The target was ferrous iron transport protein A from Actinomycetaceae, or possibly one domain of it.

Target sequence: MILKDCPVRVPIRLTSVPLPRQNVLRMQELGVRVGAEAVIMQKAAFGGLIVNIAGSRIAVDHKWAKRIEAQIVEQ

Starting antibody Fv: VH: QVQLVQSGAEVKKPGASVKVSCKASGYWSSLDVIHWVRQAPGQGLEWMGYIVPSGGKRKYNEKFRGKATMTSDTSASTAYMELSSLRSDDTAVYYCARRGVDKPNLDYWGQGTTVTVSS VL: DIVMTQSPSTLSASVGDRVTITCKASQDIFNDLAWYQQKPGKAPKLLISDTSTLQSGVPSRFSGSGSGTEFTLTISSLQPDDFATYFCQQHDLITPTFGQGTKLEIK

The predicted pose of the binder on its target:
Amino acid sequence: MILKDCPVRVPIRLTSVPLPRQNVLRMQELGVRVGAEAVIMQKAAFGGLIVNIAGSRIAVDHKWAKRIEAQIVEQ
Amino acid sequence: QVQLVQSGAEVKKPGASVKVSCKASGYWSSLDVIHWVRQAPGQGLEWMGYIVPSGGKRKYNEKFRGKATMTSDTSASTAYMELSSLRSDDTAVYYCARRGVDKPNLDYWGQGTTVTVSS
Amino acid sequence: DIVMTQSPSTLSASVGDRVTITCKASQDIFNDLAWYQQKPGKAPKLLISDTSTLQSGVPSRFSGSGSGTEFTLTISSLQPDDFATYFCQQHDLITPTFGQGTKLEIK
């Protein structure tokens, strides 16, 4: 499912990060990669997200939130 | 308008099991999240876990892992919680509560189901 | 787990009083704090989310404030309908926890 549509405060795993080459390297350094486990903390008014990955909160722009895919995981 | 209607009160003997239901009346999205909360007599609220009915993914409070089993039937707009190997200290009111996918707050609550375990 | 500690456990007050209930978190929860009201024999009712956001239909005499580890629920002019137990709840991550509750008794 699209990242922006995932429920907040539920563990998810990233399944696709289809970003431009220059952006994908920077996002991977922040831990945003396929297989990463994450939690959406909040959804901003302009469609951006605050996502917790590896204990760090990362702002995800609304354009990326519509392109990144994830699945809900069981813990 | 959404209402959560829970199954009626249950009286059980130690060692038995019970299955509490929580049915949404009105509109219910399969992407919503259903939480279970218990309240023992004279006590506060204790979070038991949640289920996401779309896909059936769950999170348990570790205290209740092995005691509680949460399931759902999206075609019936119903969530379930089964308690196994009942003991007298499982006597409580059990609530289901709903939240939307975009906010963590529990804005809709069922009326509660009283489960009494006595010998 | 994040432990939520409420004070006082029981509070007696008169109609018209300003009442304050405190909730303390064992770690920084930013503004991820909700308040619930529960009357005897009834399910809890959400009053305030995100520390200070009143839910629809909640009287304006209720307010919430705080940040980090310390939060307050204030009733500016206590009414008879406000007799209840009040719970705070953190929702910072995926495992919510409740405070032990504050029973508000009207003199």

The site consisted mostly of loops, around Cys6 to Pro11 and the terminal Glu74 and Gln75, beside strand residues Val39, Met41, Lys43, Arg57 and Ile72. Antibody residues are marked HC (heavy chain) or LC (light chain) and numbered sequentially along each chain; unmarked residues are the target's. All structures and outcomes came from computation, with no experimental measurement.

The first mutant combined HC p.Asp102Thr, HC p.Lys103Arg and LC p.Asp92Gln, and its predicted affinity was far lower than the starting design's. HC Asp102 had formed a salt bridge with Lys43, and LC Asp92 another with Arg57, while HC Lys103 only grazed Val8. Removing both negative charges may have been costly, but no reliable complex emerged to inspect. The starting design remained the running best.

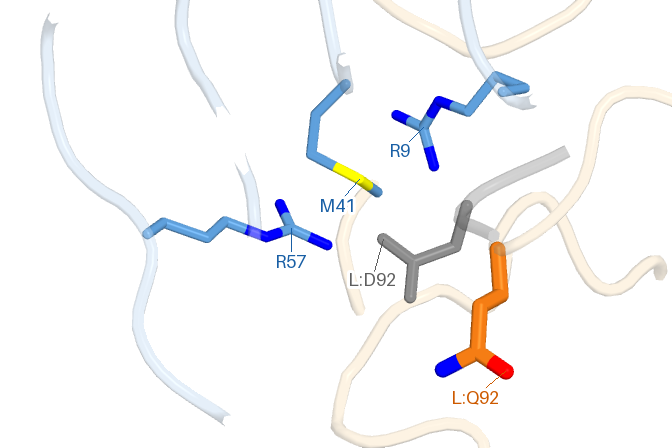
LC p.Asp92Gln is shown near Arg9, Met41 and Arg57, with the old side chain gray, the new one orange and target residues blue. The close-ups each come from a single predicted structure, whose polar contacts are dashed; the description keeps to bonds found in a majority of the models.

With just HC p.Asp102Thr and HC p.Lys103Arg, predicted affinity was again far lower. This pair was therefore enough to leave the binding mode uncertain. Arginine preserves lysine's charge, whereas threonine cannot form a salt bridge with Lys43, making it the likelier culprit.

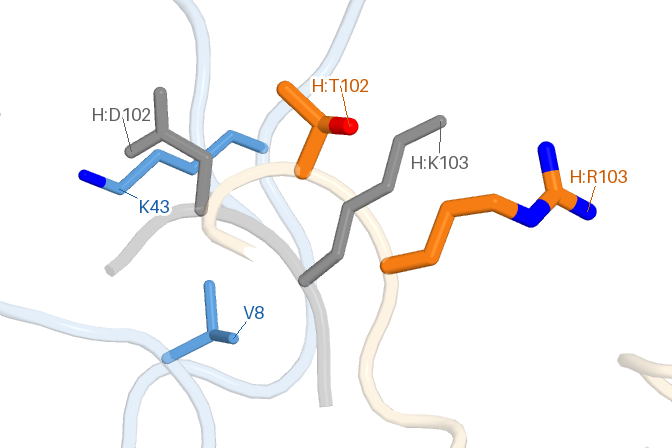
HC p.Asp102Thr and HC p.Lys103Arg appear with Val8 and Lys43.

HC p.Lys57Gly, HC p.Arg58Trp and HC p.Val101Pro together gave higher predicted affinity. HC Gly57 gave up the lysine's packing against Ile72 and Glu74. HC Trp58 lost the arginine's salt bridge to Glu74, but lay against Glu74 and Gln75 and made a backbone hydrogen bond with the latter. HC Pro101 kept the valine's contact with Pro7 and its backbone bond to Val8. A broad aromatic surface or a stiffer loop may have helped, though no change was isolated. All three were carried forward.

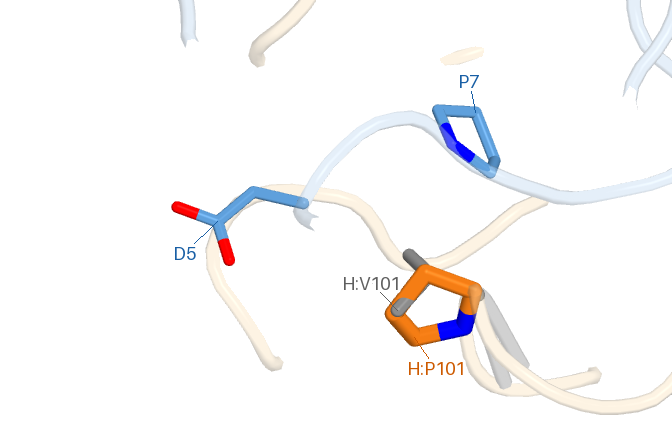
HC p.Val101Pro is shown beside Asp5 and Pro7.

Pairing HC p.Trp58Thr with LC p.Leu93Ser left predicted affinity about the same, so neither was kept. Threonine retained the backbone bond to Gln75 without the tryptophan's packing, and serine lost the leucine's contacts with Met41 and Asn52. Those bulky side chains apparently were dispensable here.

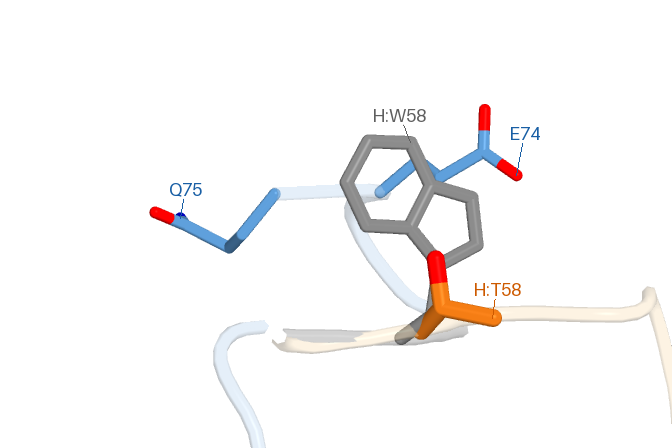
HC p.Trp58Thr is shown beside Glu74 and Gln75.

For HC p.Val52Trp with HC p.Trp58Gln, predicted affinity was far lower. HC Val52 had rested against Val10, and HC Trp58 against the target's terminus. The mutant could not be placed reliably; perhaps tryptophan was too large for the valine's space, although the glutamine may also have contributed.

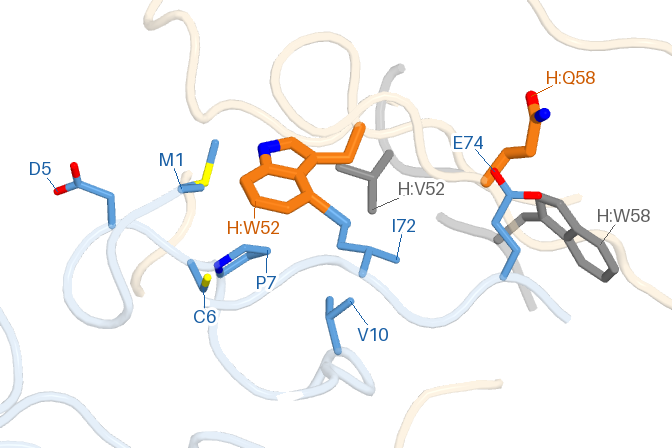
HC p.Val52Trp and HC p.Trp58Gln appear among target residues including Pro7, Val10, Ile72 and Glu74.

A mutant carrying HC p.Gly57Ile, HC p.Lys103Arg and LC p.Ile94Pro also had far lower predicted affinity. HC Gly57 had skimmed Ile72 and Val73, HC Lys103 had grazed Val8, and LC Ile94 had leaned on Pro11. A branched residue in place of glycine could have strained CDR-H2, but without a dependable structure the cause stayed open.

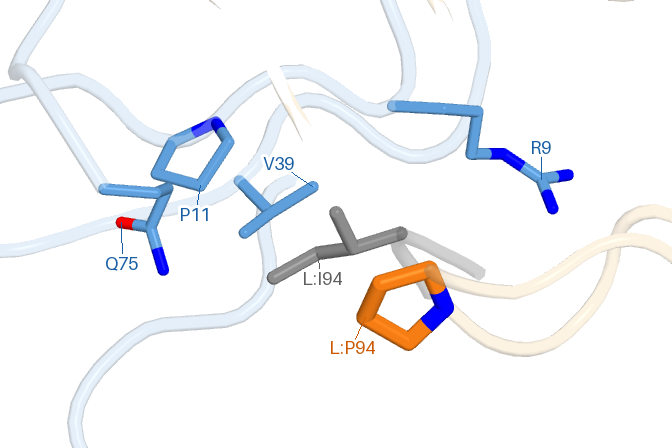
LC p.Ile94Pro is drawn with Arg9, Pro11, Val39 and Gln75.

HC p.Tyr50Ala and HC p.Arg99Ser sent predicted affinity far lower, leaving no trustworthy complex. HC Tyr50 had packed against Val10, and HC Arg99 had hydrogen-bonded to the Val8 backbone. The replacements were probably too short to reach this loop.

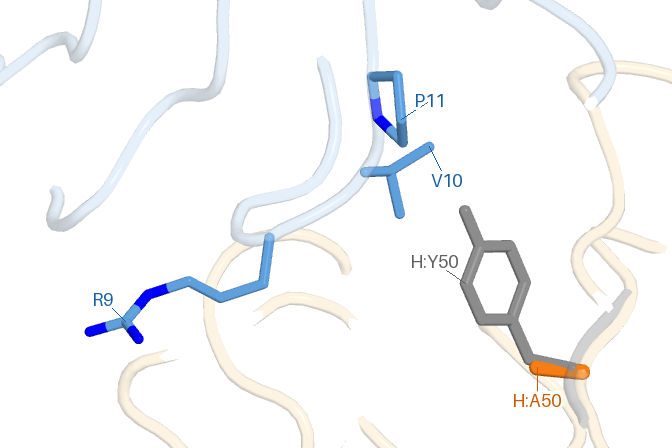
HC p.Tyr50Ala is overlaid on the earlier design's pose, near Arg9, Val10 and Pro11.

With HC p.Trp58Thr and HC p.Arg99Gln, predicted affinity was lower. Glutamine preserved the hydrogen bond to Val8, but threonine now only brushed Gln75, without the backbone bond. Contacts from LC Phe30 to Arg57 and LC Ile94 to Pro11 also disappeared. Since this threonine had been tolerated earlier, its partner change or the combination may have been responsible.

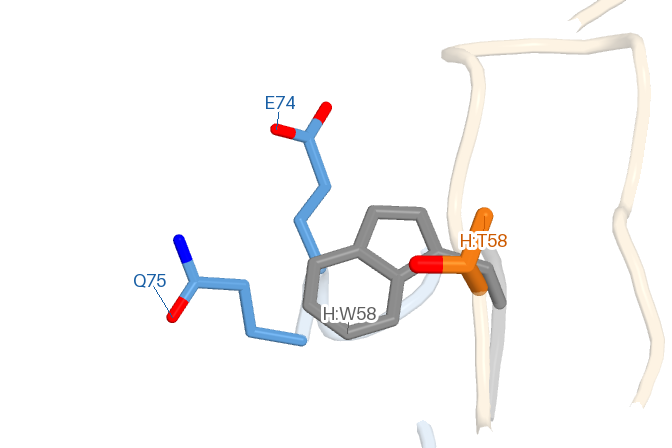
HC p.Trp58Thr appears with Glu74 and Gln75.

HC p.Asp102Glu plus LC p.Leu93Val yielded lower predicted affinity. Glutamate maintained the salt bridge to Lys43, while valine kept the Met41 contact and exchanged Asn52 for Val39. Both changes conserved side-chain character, and the contacts did not explain the loss.

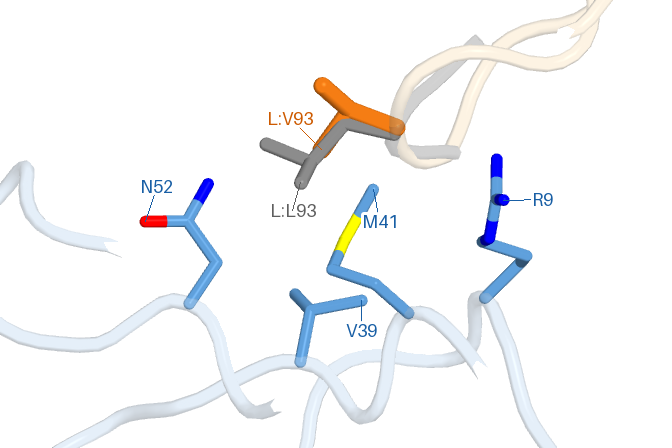
LC p.Leu93Val is shown among Arg9, Val39, Met41 and Asn52.

After HC p.Tyr50Ile and HC p.Arg99Trp, predicted affinity was far lower, and no convincing binding mode was found. Isoleucine lacks the aromatic ring of the tyrosine that had met Val10, and rigid tryptophan may have been unable to reproduce the arginine's bond to Val8. Their effects could not be separated.

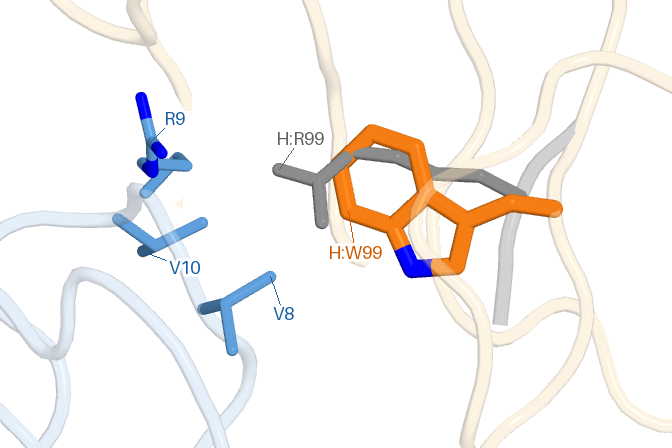
HC p.Arg99Trp is overlaid on the earlier design's pose, near Val8, Arg9 and Val10.

The combination of HC p.Arg99Lys, HC p.Pro101Arg and LC p.Asp92Pro left predicted affinity essentially unchanged and was not retained. Lysine kept the bond to Val8. HC Arg101 preserved the proline's contacts and added packing against Asp5, but brought its positive charge near Lys43, possibly offsetting that gain. LC Asp92 had only grazed Arg9 in the running best, and its replacement was similarly peripheral.

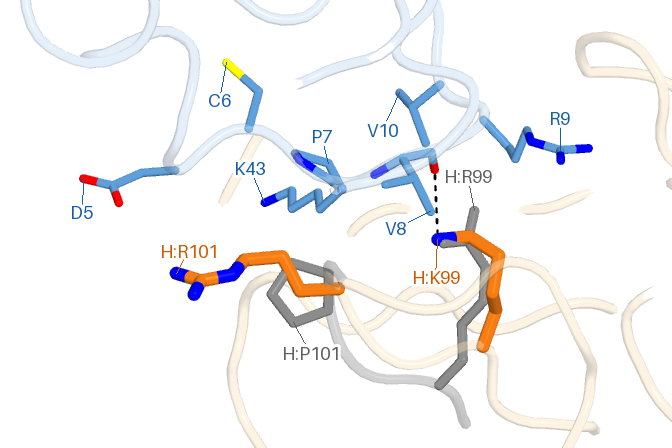
HC p.Pro101Arg and HC p.Arg99Lys appear with target residues including Asp5, Pro7, Val8 and Lys43.

HC p.Lys103Arg with LC p.His91Tyr produced higher predicted affinity and became the running best. HC Arg103 still hardly met Val8, LC Tyr91 kept the histidine's backbone hydrogen bond to Arg9, and HC Val52 lost its packing against Val10. These contacts offered no clear reason for the gain. However, the arginine's acceptance suggested that its companion changes had caused the earlier losses.

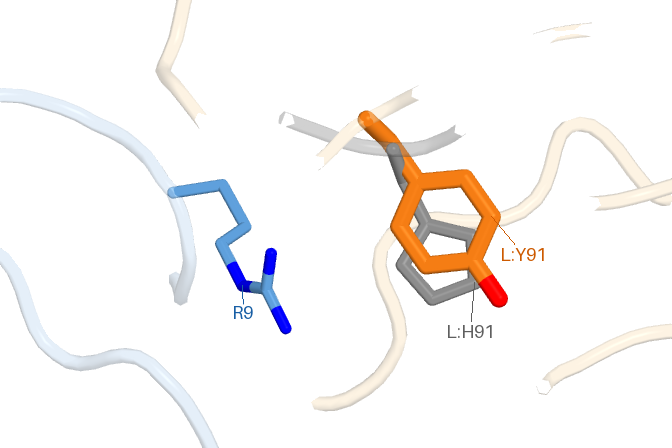
LC p.His91Tyr is shown beside Arg9.

Introducing HC p.Gly55Arg and HC p.Arg103Phe made no appreciable difference to predicted affinity, and the running best stood. HC Arg55 packed against Ile72, which glycine had only skimmed, and LC Tyr91 gained packing against Arg9. HC Phe103 remained at the fringe of Val8, which may explain why such different chemistry was tolerated.

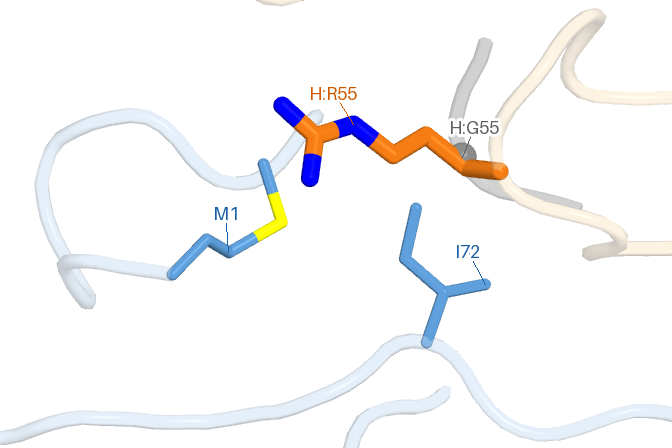
HC p.Gly55Arg is drawn with Met1 and Ile72.

With LC p.Asp92Gln and LC p.Ile94Pro, predicted affinity was higher, and both were carried forward. Glutamine gave up the aspartate's backbone bond to Arg9 and salt bridge to Arg57, both present in the preceding running best. Proline kept Pro11 but shed the isoleucine's contacts with Arg9, Val10 and Val39. Elsewhere, HC Val33 gained packing against Pro7, while HC Trp58 lost it at Gln75 and LC Phe30 at Arg57. The contacts explained the gain poorly; proline may have steadied CDR-L3 in a useful shape.

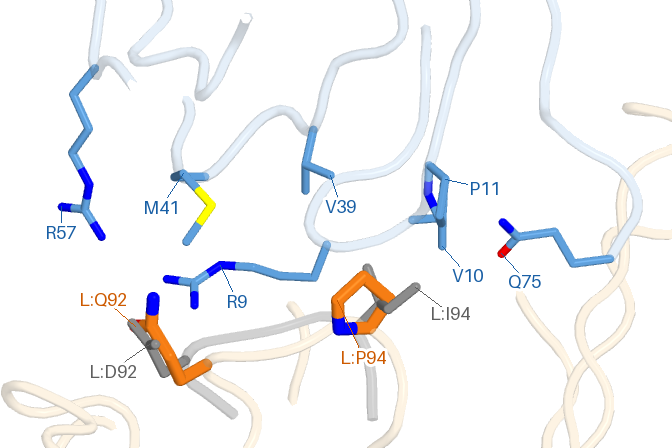
LC p.Ile94Pro and LC p.Asp92Gln appear with target residues including Arg9, Pro11, Val39 and Arg57.

HC p.Gly57Ile and HC p.Asp102Thr resulted in far lower predicted affinity, with no reliable placement. One added bulk where glycine had skimmed Ile72, Val73 and Glu74; the other removed the charge paired with Lys43. Each had appeared in earlier large losses, so both remained suspects.

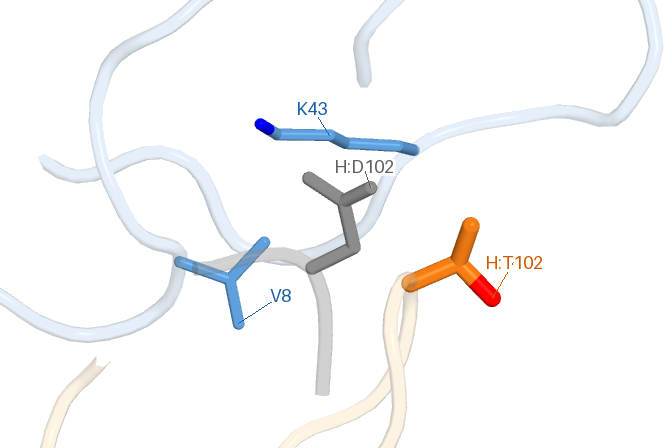
HC p.Asp102Thr is shown near Val8 and Lys43.

When HC p.Gly57Ile was paired with HC p.Gly100Asn, predicted affinity was far lower and the complex again uncertain. HC Gly57 had touched the target lightly, and HC Gly100 had made no consistent contact. Glycine permits tight spaces and unusual backbone angles, so either replacement might have distorted its loop.

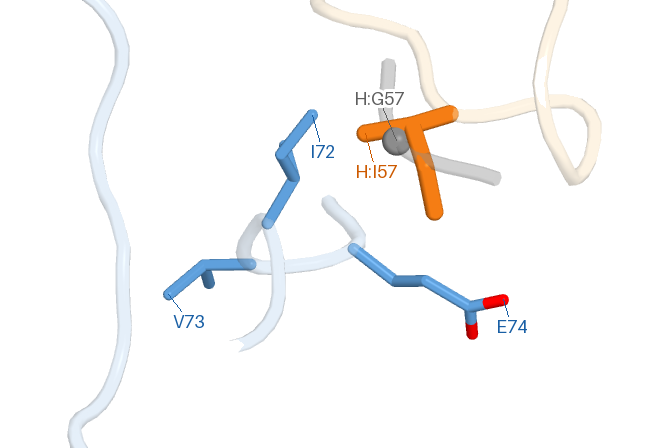
HC p.Gly57Ile is shown beside Ile72, Val73 and Glu74.

The overall best design carried HC p.Lys57Gly, HC p.Arg58Trp, HC p.Val101Pro, HC p.Lys103Arg, LC p.His91Tyr, LC p.Asp92Gln and LC p.Ile94Pro. Its predicted affinity was far higher than the starting design's, and its interface was modelled with confidence.

Final sequence: VH: QVQLVQSGAEVKKPGASVKVSCKASGYWSSLDVIHWVRQAPGQGLEWMGYIVPSGGGWKYNEKFRGKATMTSDTSASTAYMELSSLRSDDTAVYYCARRGPDRPNLDYWGQGTTVTVSS VL: DIVMTQSPSTLSASVGDRVTITCKASQDIFNDLAWYQQKPGKAPKLLISDTSTLQSGVPSRFSGSGSGTEFTLTISSLQPDDFATYFCQQYQLPTPTFGQGTKLEIK

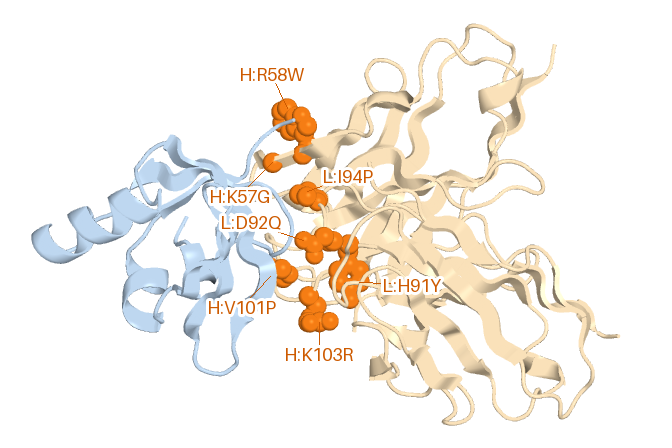
The final complex is shown with the target pale blue, the antibody pale orange and side chains differing from the start as orange spheres.

The predictions favored a binder that gripped the loop from Pro7 to Pro11. HC Val33, HC Tyr50, HC Pro101, HC Pro104 and LC Pro94 supplied nonpolar packing, and a long, positive side chain at HC position 99 hydrogen-bonded to the Val8 backbone. Aspartates at HC position 102 and LC position 32 met Lys43 and Arg9, respectively, whereas the salt bridge to Arg57 was dispensable. Backbone bonds from HC Trp58 to Gln75 and LC Tyr91 to Arg9 extended the grip, and HC position 103 accepted varied side chains.

The predictions disfavored mutants that removed the charge at HC Asp102, enlarged HC Val52, put isoleucine at HC Gly57 or asparagine at HC Gly100, or replaced HC Tyr50 and HC Arg99 together. Because changes always came in combinations, each preference for a single position remained an inference.